A lone histidine sits among the glutamates and glutamines of a mostly helical site on the target, a DUF1289 domain-containing protein from Oceanospirillales. The binder is an antibody Fv. All structures and binding outcomes here are computed predictions, and none comes from an assay.

Target sequence: MGLSVAGTAAQVSPCIGICSVTVGDTVCRGCFRTLDDIACWGQLDDTKRQRRLLQRQQMIEQTFHEHFQLLDAQRLFSQWARYIRTPPEPAFAAEAWLHLLQKGAHKIQDPQAYGVRVLPLAQNQSLRQIWRTWRQQLMEELG

Starting design: VH: QVQLQQPGSELVRPGASVKLSCKASGYTNLLNNAHWVKQRPGQGLEWIGNIFSYSGGTNYNEKFKRKATLTVDTSSNTAYMELSSLTSEDSAVYFCTVYVFEYWGQGTSVTVSS VL: DVVMTQTPLSLPVSLGDQASISCRSSQSLLRSAGFNNLHWYLQKPGQSPKLLIYKASNRVSGVPDRFSGSGSGTDFTLKISRVEAEDLGVYFCSQSLKGRVTFGGGTKLEIK

Predicted starting complex, target first:
């Protein structure tokens, strides 16, 4: 069972309630869909929606591994479980971490308590700095 | 101590397949994002592809899409790459590497010979 | 595909010399967040590659400070301020845009 924000149904939006699309951006900073995809979402057939969600998920996963290492998916999901009733599948771990950072990276004192380790190559940076870099990277890669 | 253990060599016949292994030890979940790299004698490095162990997702260099298949067995903490329809051009050293390419195996030398 | 071009292909030096290796990409590696997806490696004879510099200018822990990386966008340089015998080998650059990796052709640092 995956996270519902990963888009398992044709009518489900990956928006998590913090998405704000600006005219100057081609990609939403909260849900990471292109402006074009948001505008046409309900008109896409199920296959196209699922393909686009998969592409989005793959990019989130790839870029996660440039900044972080997943130590323990169950620990990560236990921190997120307060907000979802169905445990997410391990395949959505990177997206779950992304959503936790969006909710408040500054509130996370120790990523390892969440089952995530900051890569040693980035240890001189605060988690907030790493999050801003990752978010900007996603905006660029998905646009 | 972090280690990616690969067999030293494989001798195989043209047309056959070979399955190369990369066993991780030392650091938790090293194979979360495992990559494979080819190096022929006297030539540079070629990226083959990667696999995310927890999702099974893969990315392949287009050149290797019909040549290589990547898998991970999480129970044995071992990544695998299967090379099919071997020719002499597949004779090379094949490295596994992880963790933004910070840790590398010592490589498996594959020799394709009749 | 992003093409990575390294020069020179061979760089003969005397021990103690300064060495400079160039890497150029066919596309900008500079991301809007301000980092470059460009990395440097050393492969000594008979060994696997070893990461030296990541994101153009950041030394990996344990890499001597005589190694420095610079550049942005499409042009990058690795410098060795005083070459030691342990620095000999083949140097590679790489890029990792959109999860796809390409390497430069390599530069062999060797004794004159």
């Amino acid at each position: 069972m995956g996270l519902s924000v990963a888009g398992t149904a044709a009518q489900v939006s990956p928006c998590i309630g913090i998405c704000s699309v600006t005219v100057g951006d081609t990609v939403c900073r909260g849900c990471f869909r292109t402006l074009d995809d948001i505008a046409c979402w309900g008109q896409l057939d199920d296959t196209k929606r699922q393909r686009r969600l998969l592409q989005r998920q793959q990019m989130i996963e790839q870029t996660f591994h440039e900044h972080f290492q997943l130590l323990d998916a169950q620990r990560l999901f236990s921190q997120w479980a307060r907000y979802i009733r169905t445990p997410p599948e391990p395949a959505f771990a990177a997206e779950a971490w992304l959503h936790l950072l969006q909710k408040g990276a500054h509130k996370i004192q120790d990523p390892q308590a969440y089952g995530v380790r900051v890569l040693p190559l980035a240890q001189n940076q605060s988690l907030r700095q790493i999050w801003r870099t990752w978010r900007q990277q996603l905006m660029e890669e998905l646009g | 101590q972090v280690q990616l253990q690969q067999p030293g060599s494989e001798l195989v016949r043209p047309g056959a397949s070979v399955k190369l292994s990369c066993k991780a030890s030392g650091y938790t979940n090293l194979l979360n994002n495992a990559h494979w790299v080819k190096q022929r004698p006297g030539q540079g490095l070629e990226w083959i592809g990667n696999i995310f162990s927890y999702s099974g997702g893969t990315n392949y260099n287009e050149k290797f899409k019909r040549k290589a298949t990547l898998t991970v067995d999480t129970s044995s903490n071992t990544a695998y790459m299967e090379l099919s329809s071997l020719t002499s051009e597949d004779s090379a050293v094949y490295f596994c590497t992880v963790y933004v390419f910070e840790y590398w195996g010592q490589g498996t030398s594959v020799t394709v010979s009749s | 595909d992003v093409v990575m071009t390294q020069t020179p292909l061979s760089l003969p030096v005397s021990l103690g010399d300064q060495a400079s290796i160039s890497c150029r990409s066919s596309q900008s590696l500079l991301r809007s967040a301000g980092f470059n997806n460009l990395h440097w490696y050393l492969q000594k004879p008979g060994q696997s590659p070893k990461l030296l510099i990541y994101k153009a200018s950041n030394r990996v822990s344990g890499v001597p400070d005589r190694f420095s990386g610079s550049g942005s966008g499409t042009d990058f340089t690795l410098k060795i301020s005083r070459v030691e015998a342990e620095d000999l080998g083949v140097y590679f650059c790489s890029q990792s845009l959109k999860g796809r990796v390409t390497f430069g052709g390599g530069t062999k640092l060797e004794i004159k």

Binder residues carry H: for the heavy chain or L: for the light, and target residues have no prefix. Numbering runs sequentially along each chain. Each step is compared with the template, the best design so far.

## Step 1: H:Glu102Tyr

H:Glu102Tyr replaces a CDR-H3 glutamate that only grazes Leu121. The predicted effect on binding is favorable, and the variant becomes the template. The tyrosine lies against Pro120 and Leu121, a nonpolar patch that probably suits a ring better than a carboxylate. Elsewhere, H:Asn29 gains a backbone hydrogen bond to Gln69, while H:Val100 leaves Leu121.

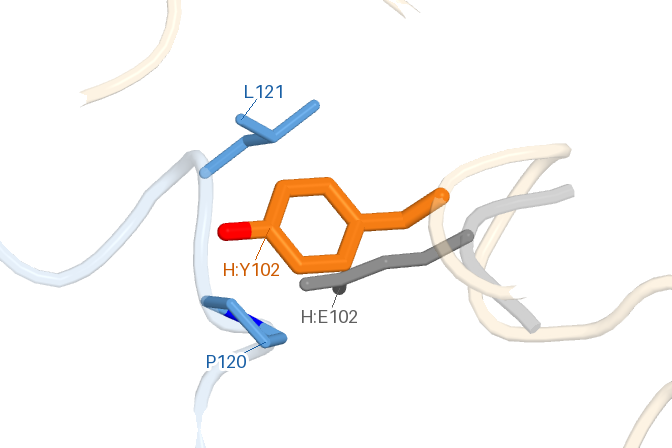
H:Glu102Tyr beside Pro120 and Leu121, with the old side chain gray, the new one orange and target residues blue. The close-ups each come from a single predicted structure, whose polar contacts are dashed; a bond that most other predictions lack is treated as absent in the text.

## Step 2: H:Tyr27Trp

H:Tyr27Trp enlarges a CDR-H1 ring that just brushes Arg117 in the template. In the prediction the change seems to hurt, so the tyrosine stays. Tryptophan makes only glancing contact with Gln69 and Arg117, and H:Tyr54 loses Ala91. The extra bulk may disturb the neighboring loop without adding useful packing.

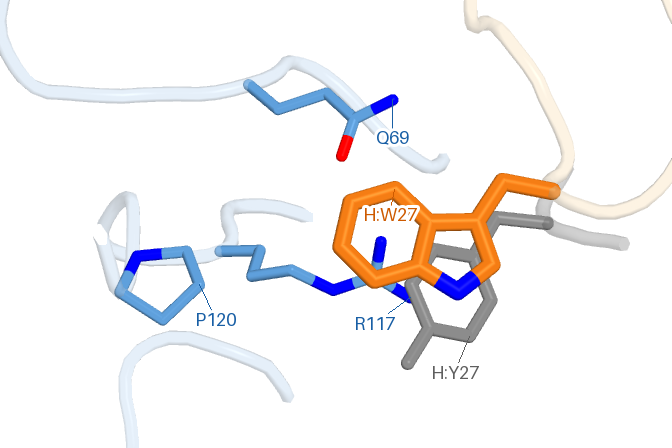
H:Tyr27Trp near Gln69, Arg117 and Pro120.

## Step 3: H:Tyr54Glu

H:Tyr54Glu replaces a CDR-H2 tyrosine that hydrogen-bonds to Glu61 and His65 and rests against both, along with Leu70, Pro90 and Ala91. Should the binder carry this substitution, its affinity is expected to fall, and the template stands. The glutamate touches Ala93 and bonds to its backbone, but sits close to Glu61, where like charges probably repel. H:Asn32 also loses its packing with Leu70, and L:Lys98 with Glu141.

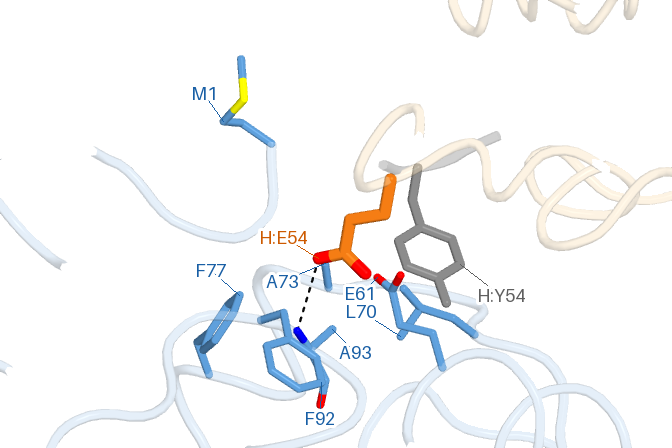
H:Tyr54Glu among Glu61, Leu70, Ala73, Phe77 and Ala93.

## Step 4: L:Arg31Thr

L:Arg31Thr shortens a CDR-L1 residue that lies along Glu140 and forms salt bridges with Glu140 and Glu141. The computed effect on binding is strongly detrimental, and the arginine is kept. The variant has no reliable placement on the target. Threonine presumably lacks both the reach and the charge to engage this acidic pair.

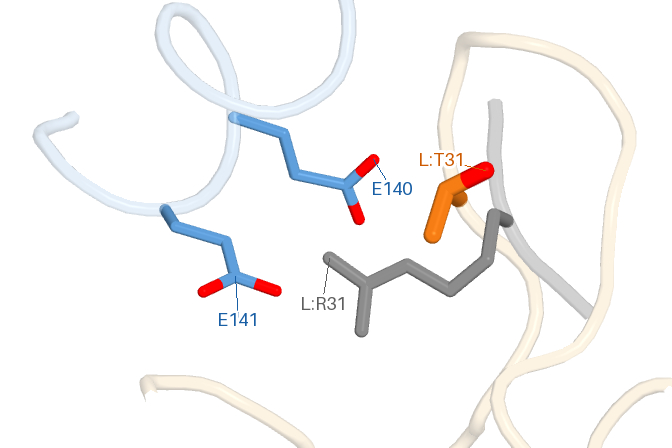
L:Arg31Thr beside Glu140 and Glu141.

## Step 5: L:Tyr54Leu

L:Tyr54Leu alters a framework tyrosine that presses against Leu121 and hydrogen-bonds to its backbone. The change seems to hurt predicted binding badly and is dropped. No dependable bound arrangement emerges. Leucine keeps the nonpolar character but has neither hydroxyl nor flat ring, and either loss could be responsible.

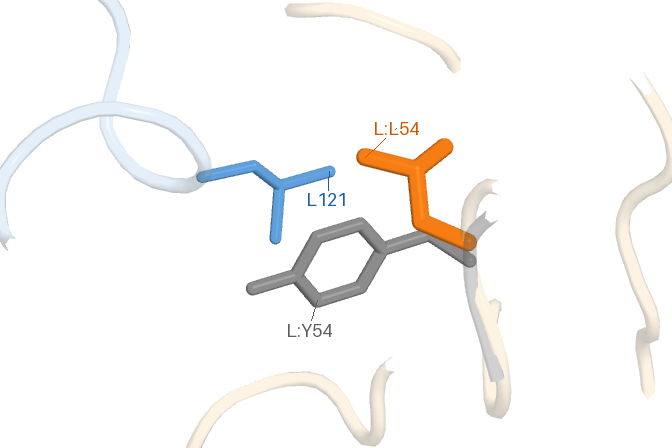
L:Tyr54Leu beside Leu121, with the variant laid onto the template's pose.

## Step 6: H:Ser55Tyr

H:Ser55Tyr puts a large ring in place of a CDR-H2 serine that hydrogen-bonds to Glu61 and touches Ala91. With this substitution, modelled affinity falls sharply, so the template is unchanged. The complex is too uncertain to assign contacts. Tyrosine carries its hydroxyl much farther from the backbone and probably cannot reproduce the serine's bond.

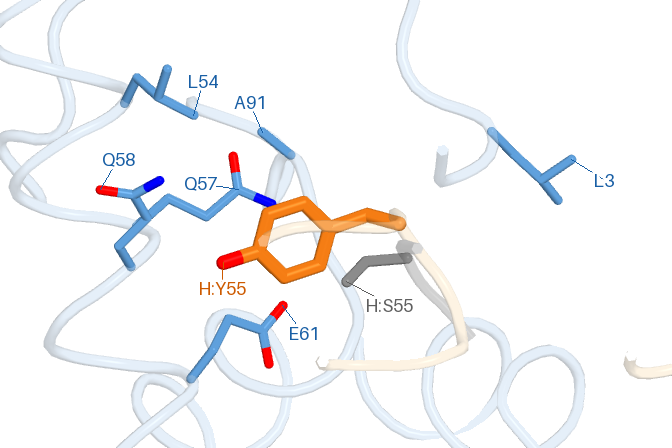
H:Ser55Tyr among Gln57, Gln58, Glu61 and Ala91.

## Step 7: H:Tyr54Leu

H:Tyr54Leu removes the tyrosine that bonds to Glu61 and His65 and also contacts Leu70, Pro90 and Ala91. The predicted effect on binding is neutral, and the template stays. Leucine keeps contact with Leu70 and Pro90 but gives up both hydrogen bonds, and a few contacts shift elsewhere. Set beside the glutamate result, this suggests that nonpolar packing matters more here than those bonds.

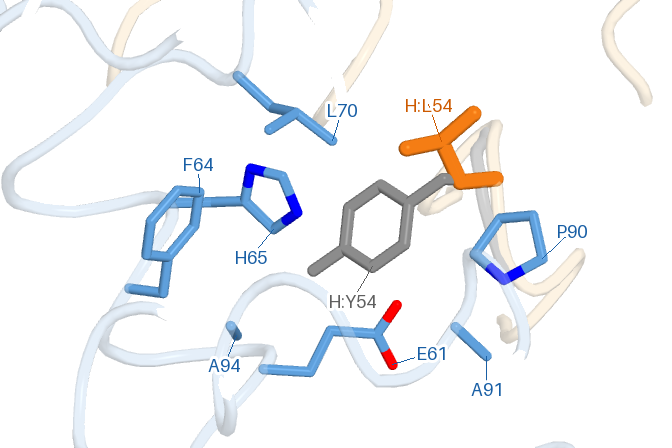
H:Tyr54Leu among Glu61, His65, Leu70, Pro90 and Ala91.

## Step 8: H:Tyr102Arg

H:Tyr102Arg exchanges the ring lying against Pro120 and Leu121 for a flexible, positive side chain. The change seems to weaken computed binding, so the tyrosine remains. Arginine finds no lasting contact, and L:Ser32 loses its backbone bond to Gln136. Both charges have now fared worse than tyrosine, consistent with a patch that prefers an uncharged surface.

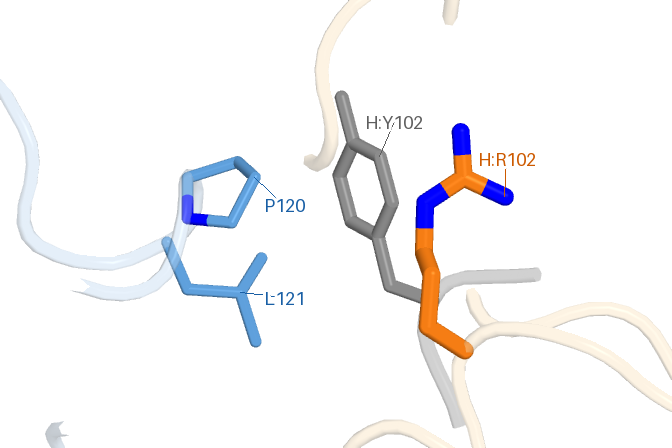
H:Tyr102Arg beside Pro120 and Leu121.

## Step 9: H:Tyr99Thr

H:Tyr99Thr trims a CDR-H3 residue that hydrogen-bonds to Gln69 and Arg117 and lies against Gln69, Leu119 and Pro120. Should the binder carry threonine here, its affinity is expected to hold steady, and the template stands. Of these contacts only Pro120 remains, which suggests that the tyrosine's hydrogen bonds bring little net benefit.

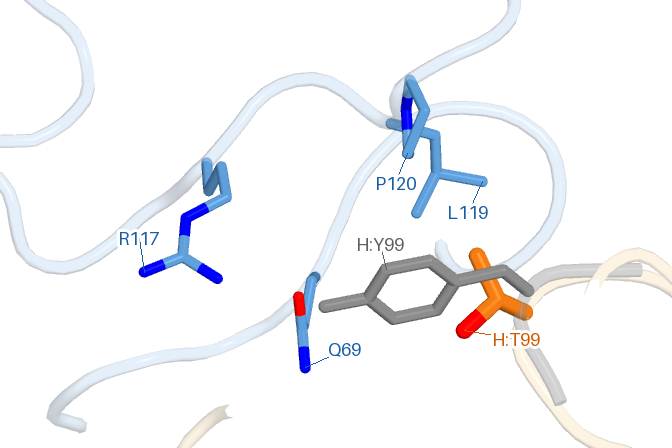
H:Tyr99Thr near Gln69, Arg117, Leu119 and Pro120.

## Step 10: H:Ser55Gly

H:Ser55Gly deletes the side chain that bonds to Glu61 and touches Ala91. The modelled effect on binding is severely detrimental, and the serine is retained. The Fv finds no trustworthy position on the target. Crowding cannot explain this for glycine, so the missing hydroxyl is a likelier cause, perhaps along with a looser loop.

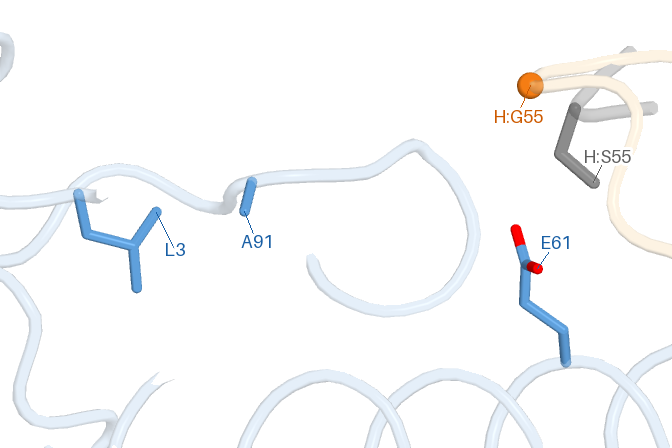
H:Ser55Gly near Leu3, Glu61 and Ala91.

## Step 11: H:Tyr99Leu

H:Tyr99Leu puts an aliphatic side chain where tyrosine bonds to Gln69 and Arg117 and contacts Leu119 and Pro120. The change seems to help predicted binding and enters the template. Leucine rests against Pro120, while H:Tyr27 now packs against Arg117 and bonds to it, and H:Thr28 meets Leu71. Threonine also touches Pro120 without any gain, so the benefit may come from leucine's larger nonpolar surface or from the closer fit of CDR-H1.

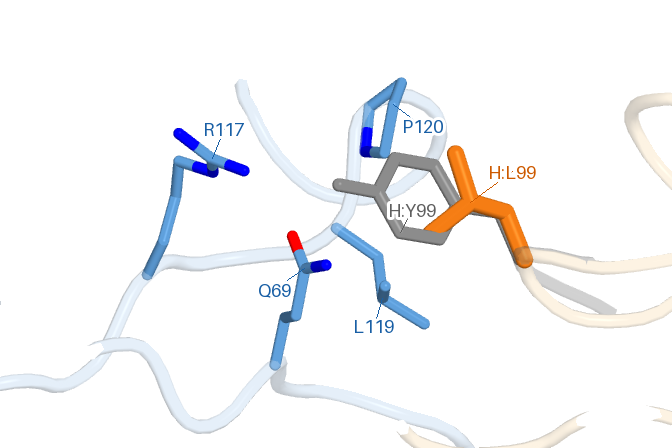
H:Tyr99Leu near Gln69, Arg117, Leu119 and Pro120.

## Step 12: H:Gly57Leu

H:Gly57Leu adds a side chain at a CDR-H2 position with no consistent target contact. With leucine here, computed affinity rises, and the substitution is carried forward. The leucine settles against Gln57 and Gln58, while H:Tyr54 gains Ala73 and H:Ser55 leaves Ala91. Covering more of the helix plausibly explains the gain, since even glutamines offer methylene groups for packing.

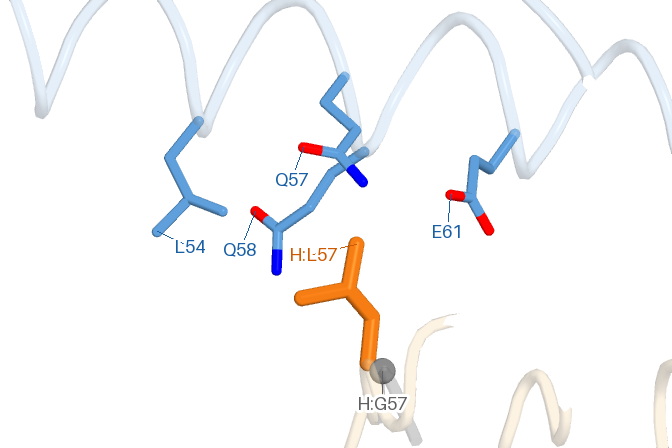
H:Gly57Leu beside the target's Leu54, Gln57, Gln58 and Glu61.

## Step 13: H:Ser55Ile

H:Ser55Ile replaces the serine, now engaged only through its bond to Glu61, with a branched nonpolar residue. The predicted effect on binding is strongly detrimental, and the substitution is discarded. No convincing complex forms in the model. Tyrosine, glycine and isoleucine differ widely in size, so their shared outcome points to a need for a hydroxyl close to the backbone.

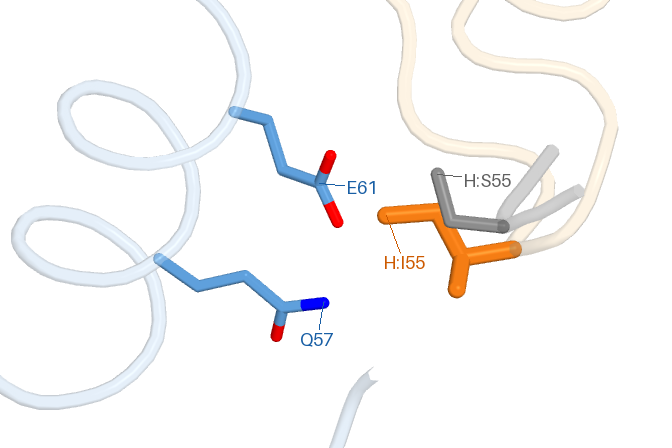
H:Ser55Ile beside Gln57 and Glu61.

## Step 14: H:Leu57Arg

H:Leu57Arg brings a positive charge to the position resting against Gln57 and Gln58. The change seems to do little to modelled binding, so leucine stays. Arginine keeps Gln58, gives up Gln57 and forms a salt bridge with Glu61, which H:Tyr54 also re-engages. The new polar contacts may roughly repay the lost packing.

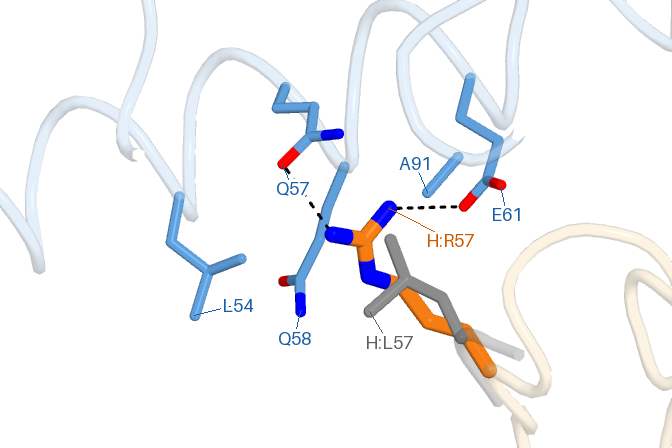
H:Leu57Arg among Gln57, Gln58, Glu61 and Ala91.

## Step 15: H:Asn32Asp

H:Asn32Asp turns an amide into a carboxylate in CDR-H1, where the asparagine touches His65, Gln69 and Leu70 and bonds to the Leu70 backbone. Should the binder carry aspartate, its affinity is predicted to rise, and this becomes the template. Aspartate keeps the Gln69 and Leu70 contacts and now hydrogen-bonds to His65. H:Tyr54 also gains Ala93, and H:Leu99 gains Leu119. A stronger acceptor of nearly the same shape probably suits the histidine.

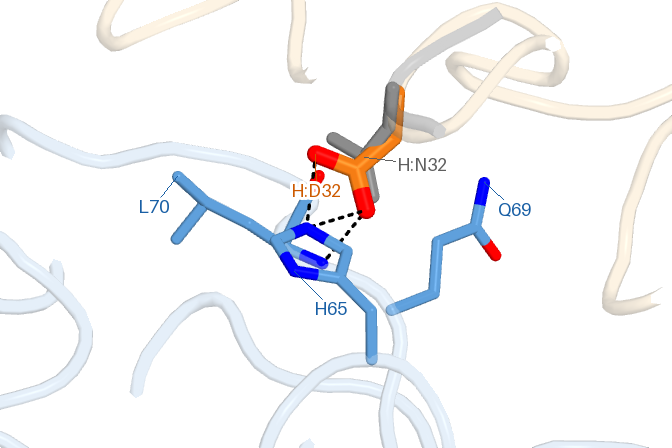
H:Asn32Asp beside His65, Gln69 and Leu70.

## Step 16: H:Thr58Arg

H:Thr58Arg lengthens a CDR-H2 residue whose backbone hydrogen-bonds to Gln58. The computed effect on binding is neutral, and the threonine stays. Arginine holds no stable contact, and the contacts do not show why losing the bond costs so little.

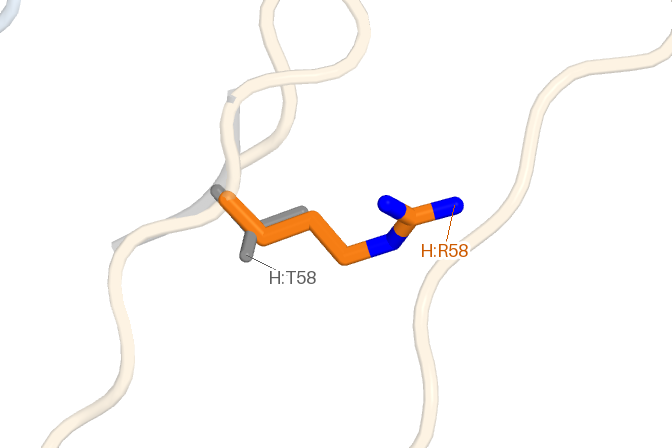
H:Thr58Arg, with no target residue close enough to be drawn.

## The final design

The best design carries H:Asn32Asp, H:Gly57Leu, H:Tyr99Leu and H:Glu102Tyr, with the light chain unchanged. It is predicted to bind far better than the starting design, and its interface is modelled with confidence.

Final design: VH: QVQLQQPGSELVRPGASVKLSCKASGYTNLLDNAHWVKQRPGQGLEWIGNIFSYSGLTNYNEKFKRKATLTVDTSSNTAYMELSSLTSEDSAVYFCTVLVFYYWGQGTSVTVSS VL: DVVMTQTPLSLPVSLGDQASISCRSSQSLLRSAGFNNLHWYLQKPGQSPKLLIYKASNRVSGVPDRFSGSGSGTDFTLKISRVEAEDLGVYFCSQSLKGRVTFGGGTKLEIK

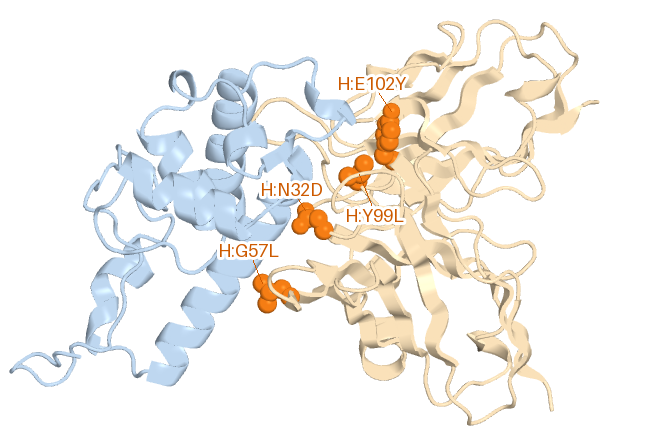
The whole final complex, with the target pale blue, the binder pale orange and the substituted side chains as orange spheres.

## What this target wants

The predictions favor keeping three anchors: the small hydroxyl of H:Ser55 at Glu61, the long positive side chain of L:Arg31 at Glu140 and Glu141, and the ring and hydroxyl of L:Tyr54 at Leu121. Every replacement tried at these positions is predicted to cost heavily, though each light-chain anchor is tested only once.

Around them, the predictions favor uncharged packing on the loop from Leu119 to Leu121, supplied by H:Leu99 and H:Tyr102, and a compact acceptor, H:Asp32, for His65. H:57 benefits from a side chain that reaches the helix at Gln58, whether leucine or arginine, and H:54 accepts tyrosine or leucine against Leu70. They disfavor a negative charge at H:54 near Glu61, either charge at H:102, and the added bulk of tryptophan at H:27.